Researcher: The target is a putative anti-sigma factor antagonist from Terriglobia, and the site is a mostly helical surface. The binder is a nanobody, numbered sequentially along its chain.

Target sequence: MLMEISHTEIAPATAVVTLTGKLMMGPESAQIVNLVDDLMQRGKRIIVFDMGGVTAIDSTGIGRFIYTYNKLAGAGGDMRMAGATGHVFQTFKVSLLDKVFRFFPSVEDAVSAA

Starting nanobody: QVQLQESGGGLVAAGGSLRLSCAASGNTSSIYATGWYRQAPGKERELVASISRDGSTDYADSVKGRFTISRDNAKNTVYLAMASLKPEDTAVYYCAALAIYLPPGRDPNRYIETYWGQGTQVTVSS

The two are predicted to dock like this:
Amino acid sequence: MLMEISHTEIAPATAVVTLTGKLMMGPESAQIVNLVDDLMQRGKRIIVFDMGGVTAIDSTGIGRFIYTYNKLAGAGGDMRMAGATGHVFQTFKVSLLDKVFRFFPSVEDAVSAA
Amino acid sequence: QVQLQESGGGLVAAGGSLRLSCAASGNTSSIYATGWYRQAPGKERELVASISRDGSTDYADSVKGRFTISRDNAKNTVYLAMASLKPEDTAVYYCAALAIYLPPGRDPNRYIETYWGQGTQVTVSS
Repeated sequence: MLMEISHTEIAPATAVVTLTGKLMMGPESAQIVNLVDDLMQRGKRIIVFDMGGVTAIDSTGIGRFIYTYNKLAGAGGDMRMAGATGHVFQTFKVSLLDKVFRFFPSVEDAVSAA
Repeated sequence: QVQLQESGGGLVAAGGSLRLSCAASGNTSSIYATGWYRQAPGKERELVASISRDGSTDYADSVKGRFTISRDNAKNTVYLAMASLKPEDTAVYYCAALAIYLPPGRDPNRYIETYWGQGTQVTVSS
């Protein structure tokens, strides 16, 4: 249960969701999809995940991003991953998700992308 | 559903070449990326090369400059051309396809699936 989640909303339709700790099977990682649902209900269509504080991720954690990707794509939005490095990024790459998800070195880069 | 069949493995001398084939059938229009993986005895499975729908490619450092991934869309087949083979390339090679089922609306039950072949043995003799 070692995950924390917070967020900041930026006008016009962007939110930054900050994740800290381990994204693994458990009720904490399930909160990611609930937060995404709430943000989209409030009109957010660009969601940037700040992954800089993430220390580990398993297949359940990966699944939360797959859900988010599909939901945003269906609504004409965009999911952006910021600060995923080392072992965490490698986990996405082994799943071929580096070919599907958009990764950025920093939150600043992800927020300012087109 | 997607089905994958590898072929082209075998025994080859060091310095030699092989070309692996990964033939896809079924709902192939949903495939967004295909990767070749390998697993040597006693080691973890590793991603060797990948190719996305738009043609972009990526390679593991250990095979850059020696292996080339390519795709023939008419045959629904992804290839791995392996040159300058070394004994450490000996492994079972697997292809995998990442399929994305994008809903034509907001159907959250359409999602990402990964399909695997059964594997083909590559043995590089010294």

Modeller: All the structures and binding outcomes here come from computation, not measurement.

Researcher: What does p.Ile112Arg do to affinity?

Modeller: It raises predicted affinity, and this mutant becomes the parent, the design that further mutations build on. In CDR3, isoleucine lies against target Ile66 and Leu97; arginine keeps Ile66 and trades Leu97 for Ile62. Its long hydrocarbon stem may preserve nonpolar packing. Binder Ser50 also meets target Lys99.

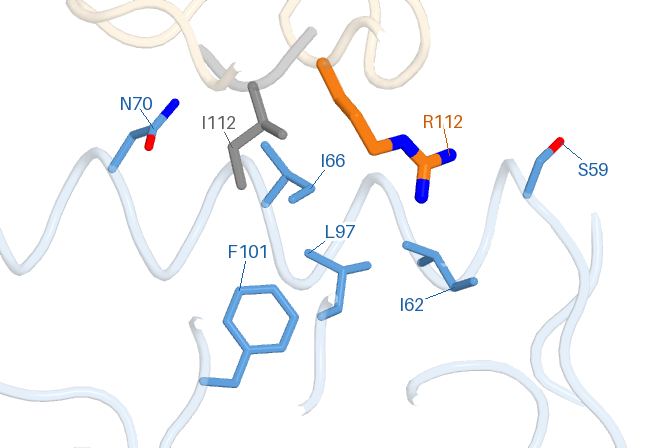
The p.Ile112Arg site, with the old side chain gray, the new one orange, and target residues including Ile62, Ile66 and Leu97 blue. Each close-up shows one of several predicted models, with close polar atoms joined by dashes; the description keeps to bonds found in a majority of the models.

Researcher: Is p.Leu98Phe worth synthesizing for tighter binding?

Modeller: No, it is predicted to bind far worse, so the parent stays. This CDR3 leucine nestles against target Leu96 and Leu97. The mutant cannot be placed reliably; perhaps a rigid ring fits poorly there.

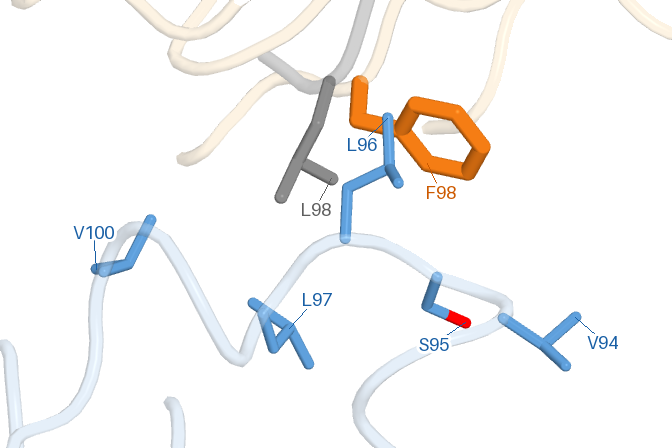
The p.Leu98Phe site beside target Leu96 and Leu97.

Researcher: Would p.Tyr32Asp be worth keeping?

Modeller: Yes, modelled binding improves, and it is carried forward. The CDR1 tyrosine rests on target Tyr69 and Val100, whereas aspartate only grazes Val100. Binder Pro108 and Tyr111 gain contacts with target Thr60 and Gly63, respectively, so removing the ring may let CDR3 settle closer.

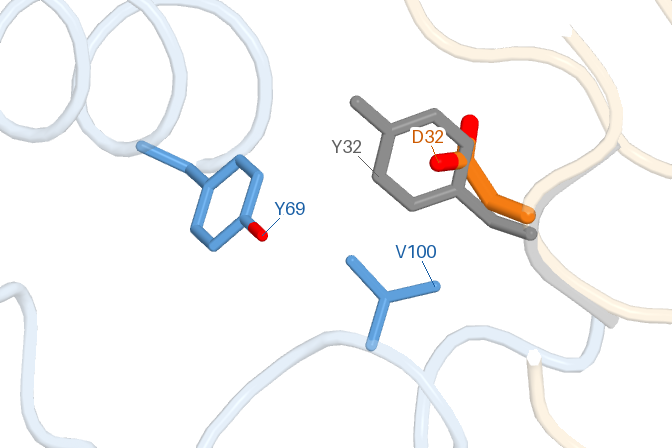
The p.Tyr32Asp site with target Tyr69 and Val100.

Researcher: True or false: p.Leu102Phe binds less well than the parent.

Modeller: False; it is predicted to bind about as well, and is not adopted. Either CDR3 side chain leans on target Asn70, so the ring adds no partner. Binder Arg106 loses contact with target Val33.

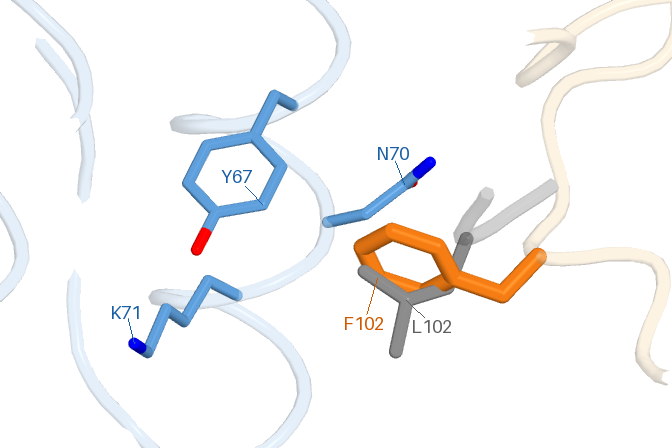
The p.Leu102Phe site near target Tyr67, Asn70 and Lys71.

Researcher: What would you expect from p.Ser52Gly?

Modeller: Expect stronger binding; this becomes the parent. The CDR2 serine sits against target Lys99, which glycine hardly reaches. The contacts don't explain the gain, though extra room or backbone freedom might.

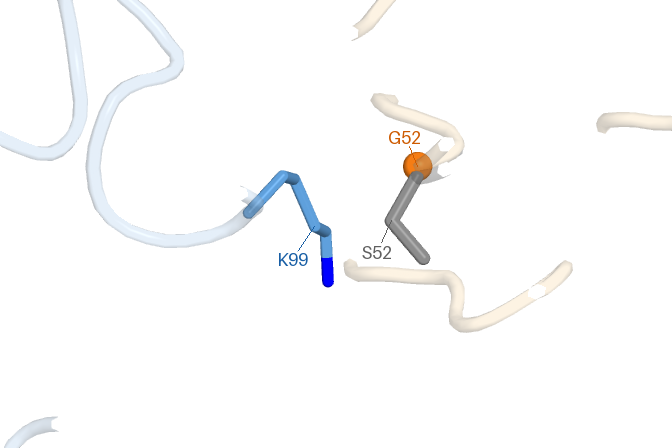
The p.Ser52Gly site beside target Lys99.

Researcher: Would p.Asp58Gln + p.Leu98Trp bind less well than the parent?

Modeller: Yes, far less well by prediction, so both are dropped. In the parent, CDR2 Asp58 forms a salt bridge with target Lys93, and Leu98 meets target Leu96 and Leu97. No dependable arrangement emerges for the mutant. Tryptophan may crowd the site, as suspected for phenylalanine, but the two mutations' effects cannot be separated.

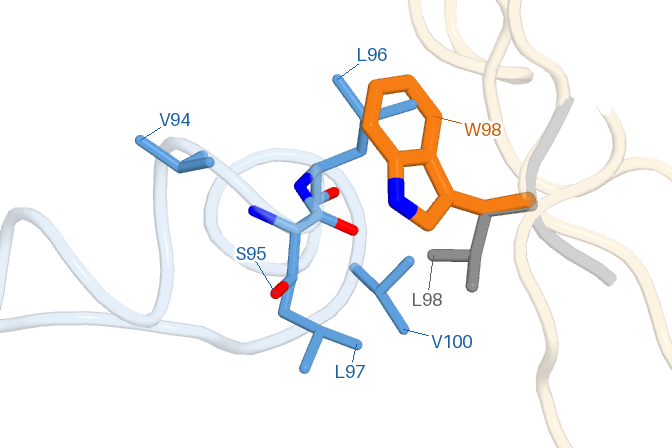
The p.Leu98Trp site, overlaid on the parent's pose, near target Leu96 and Leu97.

Researcher: How does p.Ala33Leu affect affinity?

Modeller: It sharply reduces predicted affinity, so alanine stays. This small CDR1 residue tucks against target Leu96 and Lys99. With leucine, the binding geometry is uncertain, plausibly because there is little room beyond a methyl group.

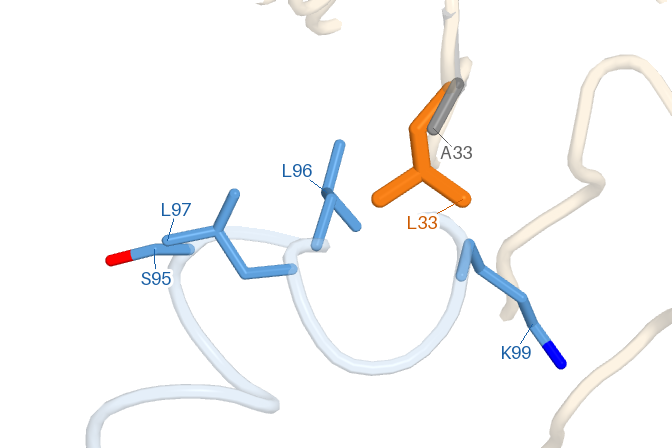
The p.Ala33Leu site, overlaid on the parent's pose, near target Leu96 and Lys99.

Researcher: Is p.Asn109Asp worth making for tighter binding?

Modeller: Probably not; computed binding looks unchanged, and the parent stands. The CDR3 asparagine skims target Ser59 and Thr60, and aspartate only Thr60, so the charge finds no evident partner. Binder Pro108 loses contact with target Arg64.

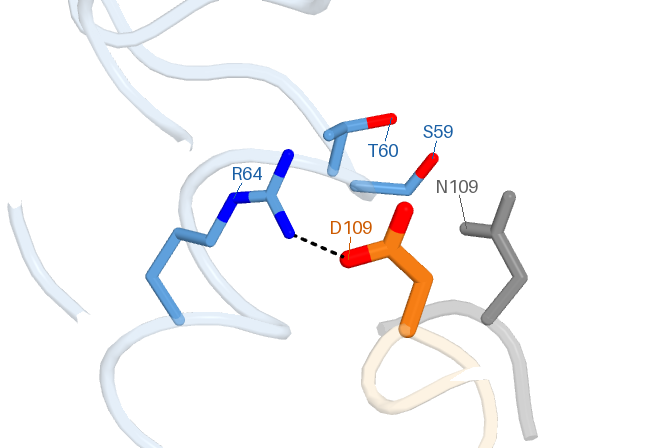
The p.Asn109Asp site with target Ser59, Thr60 and Arg64.

Researcher: If p.Ile100Trp were adopted, would it be worth keeping?

Modeller: No, predicted binding declines, so it is discarded. The CDR3 isoleucine touches target Val100, while tryptophan finds no stable partner. Binder Asp32, Arg110 and Arg112 gain contacts, but Leu47, Leu102 and Arg106 lose theirs with target Lys93, Asn70 and Asn34, respectively. The bulky ring may shift the interface.

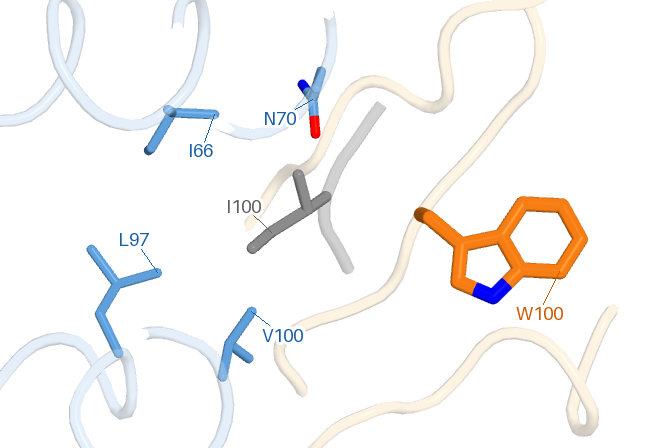
The p.Ile100Trp site near target Ile66, Asn70 and Val100.

Researcher: True or false: p.Pro108Ile weakens binding.

Modeller: False; modelled binding is similar, and proline stays. This CDR3 proline covers target Thr60, Gly63 and Arg64. Isoleucine keeps the first two, while binder Tyr111 leaves target Gly63, apparently at little cost.

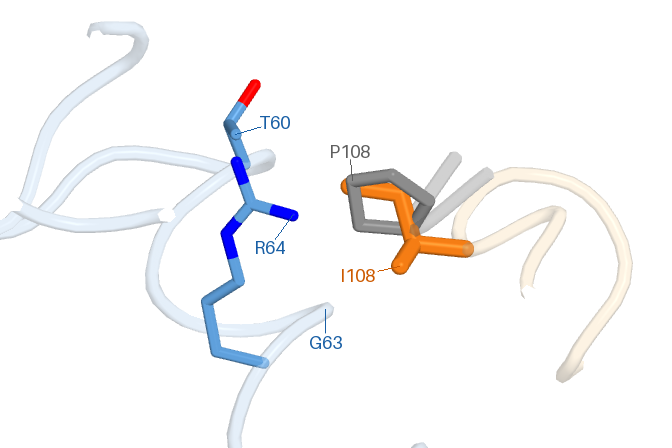
The p.Pro108Ile site beside target Thr60, Gly63 and Arg64.

Researcher: What would you expect from p.Ala99Ser + p.Arg106Lys?

Modeller: Expect tighter binding; both CDR3 mutations join the parent. Neither residue at position 99 holds a lasting target contact. Arg106 touches target Val33, hydrogen-bonds to Asn34 and forms a salt bridge with Asp37, whereas lysine merely brushes target Arg64. However, binder Ile100 moves from target Val100 to Ile66 and Tyr69, and binder Leu102 gains target Tyr67. Better nonpolar packing may outweigh the lost bonds, though neither mutation can be credited alone.

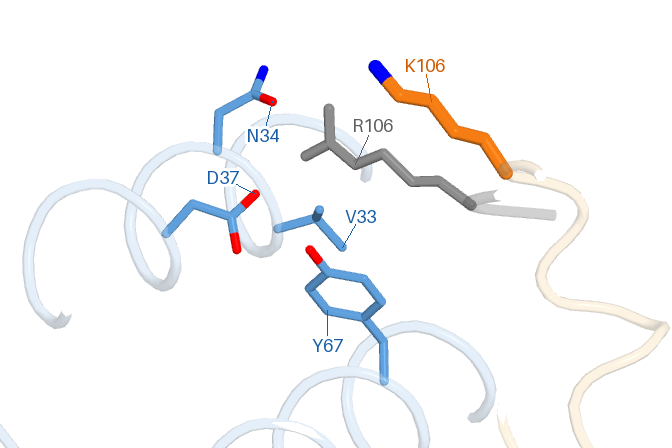
The p.Arg106Lys site with target Val33, Asn34, Asp37 and Tyr67.

Researcher: Would p.Arg112Gln bind less well than the parent?

Modeller: Yes, predicted binding is weaker, so arginine remains. Both contact target Ile66, but glutamine lacks the hydrogen bond that arginine now makes to target Ser95. The new packing of binder Ile100 and Leu102 also reverts, suggesting that arginine's reach helps position CDR3.

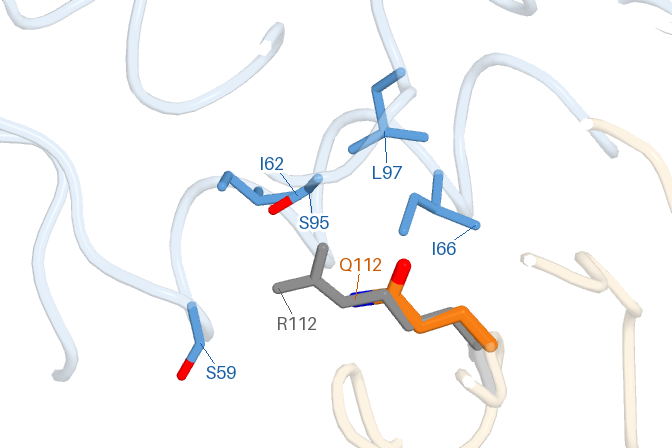
The p.Arg112Gln site near target Ile66 and Ser95.

Researcher: What does p.Ser50Tyr do to affinity?

Modeller: It greatly reduces computed affinity and is rejected. The CDR2 serine contacts only target Lys99; tyrosine adds Lys93, Leu96 and Asp98, hydrogen-bonding to the last. Binder Ser56 and Ile100 gain contacts too. Yet binder Ala33 and Leu47 part from target Lys99 and Lys93, respectively, and binder Tyr101 loses its backbone hydrogen bond to target Asn70. The ring may wedge the surfaces apart.

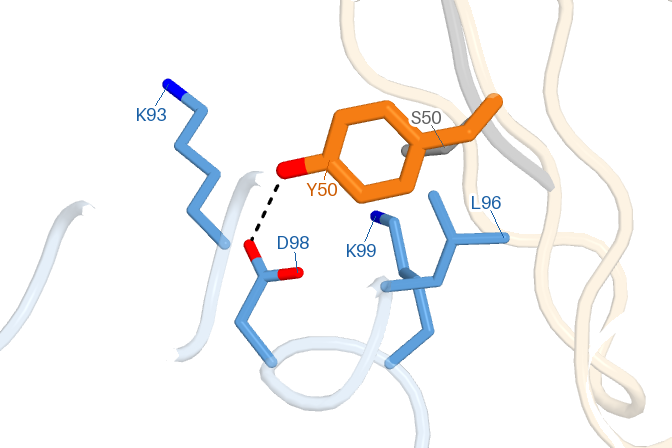
The p.Ser50Tyr site among target Lys93, Leu96, Asp98 and Lys99.

Researcher: Is p.Asp58Asn worth synthesizing?

Modeller: No, it is expected to bind worse, so aspartate stays. Asparagine removes a negative charge near target Asp98 and hydrogen-bonds to both Asp98 and Lys99, but only rests against target Lys93, without the salt bridge. Binder Ser56 gains a hydrogen bond to target Lys99, while binder Arg112 loses its bond to target Ser95. The charge pair seems to matter more than the added bonds.

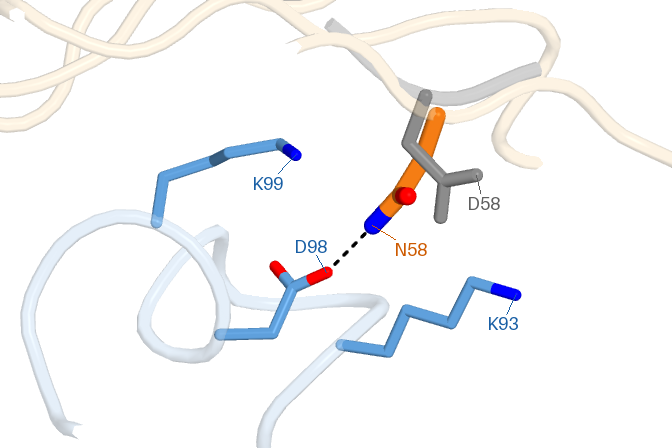
The p.Asp58Asn site with target Lys93, Asp98 and Lys99.

Researcher: Would p.Thr57Val + p.Asn109Phe be worth keeping?

Modeller: Not especially; predicted binding barely changes, and neither is kept. In CDR2, position 57 hydrogen-bonds to target Lys99 through the backbone, which valine preserves. In CDR3, Asn109 by now hydrogen-bonds to target Ser59, whereas phenylalanine only grazes Ser59 and Thr60, so that bond appears dispensable.

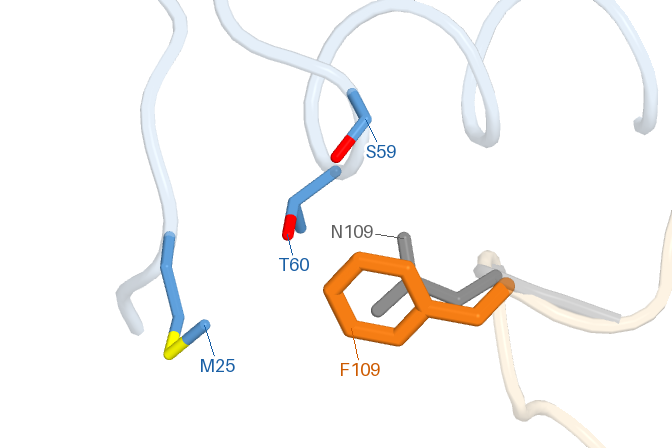
The p.Asn109Phe site near target Met25, Ser59 and Thr60.

Researcher: True or false: p.Ser56Gln binds less well than the parent.

Modeller: False; modelled binding is about equal, and the parent stays. Both CDR2 side chains scarcely reach target Lys99. That lysine gains a hydrogen bond with binder Ser50 and loses the backbone bond with binder Thr57, possibly an even exchange.

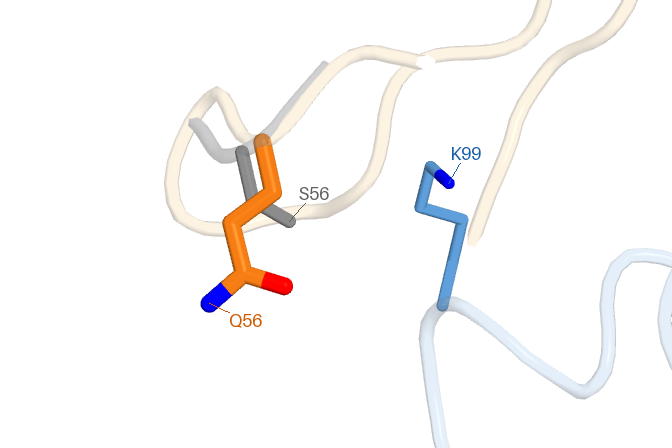
The p.Ser56Gln site beside target Lys99.

Researcher: Which design is best overall?

Modeller: The one carrying p.Tyr32Asp + p.Ser52Gly + p.Ala99Ser + p.Arg106Lys + p.Ile112Arg. It is predicted to bind far better than the starting nanobody, with a confidently modelled interface.

Its sequence is: QVQLQESGGGLVAAGGSLRLSCAASGNTSSIDATGWYRQAPGKERELVASIGRDGSTDYADSVKGRFTISRDNAKNTVYLAMASLKPEDTAVYYCAALSIYLPPGKDPNRYRETYWGQGTQVTVSS

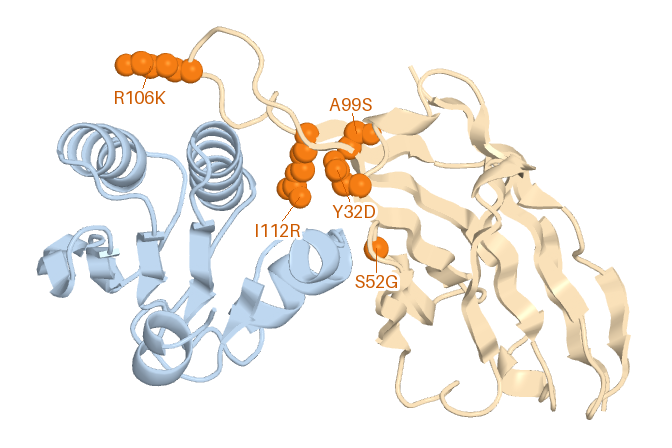
The whole final complex, with the target pale blue, the binder pale orange, and side chains that differ from the start as orange spheres.

Researcher: What does this target want from a binder?

Modeller: The predictions favor compact nonpolar side chains around target Leu96 and Leu97, supplied by binder Ala33, Leu47 and Leu98, with binder Tyr37 hydrogen-bonding to the backbone of target Val94. They favor small residues at binder positions 50 and 52 beside target Lys99, and a negative charge at 58 facing target Lys93.

Along the target helix from Thr60 to Lys71, they favor packing by binder Ile100, Leu102, Pro108 and Tyr111, with binder Arg112 spanning target Ile66 and Ser95. Binder positions 56, 57, 102, 108 and 109 tolerate the substitutions tried, without predicted gain. The predictions argue against aromatic rings at 32, 50, 98 and 100, leucine at 33, and neutral amides in place of Asp58 or Arg112.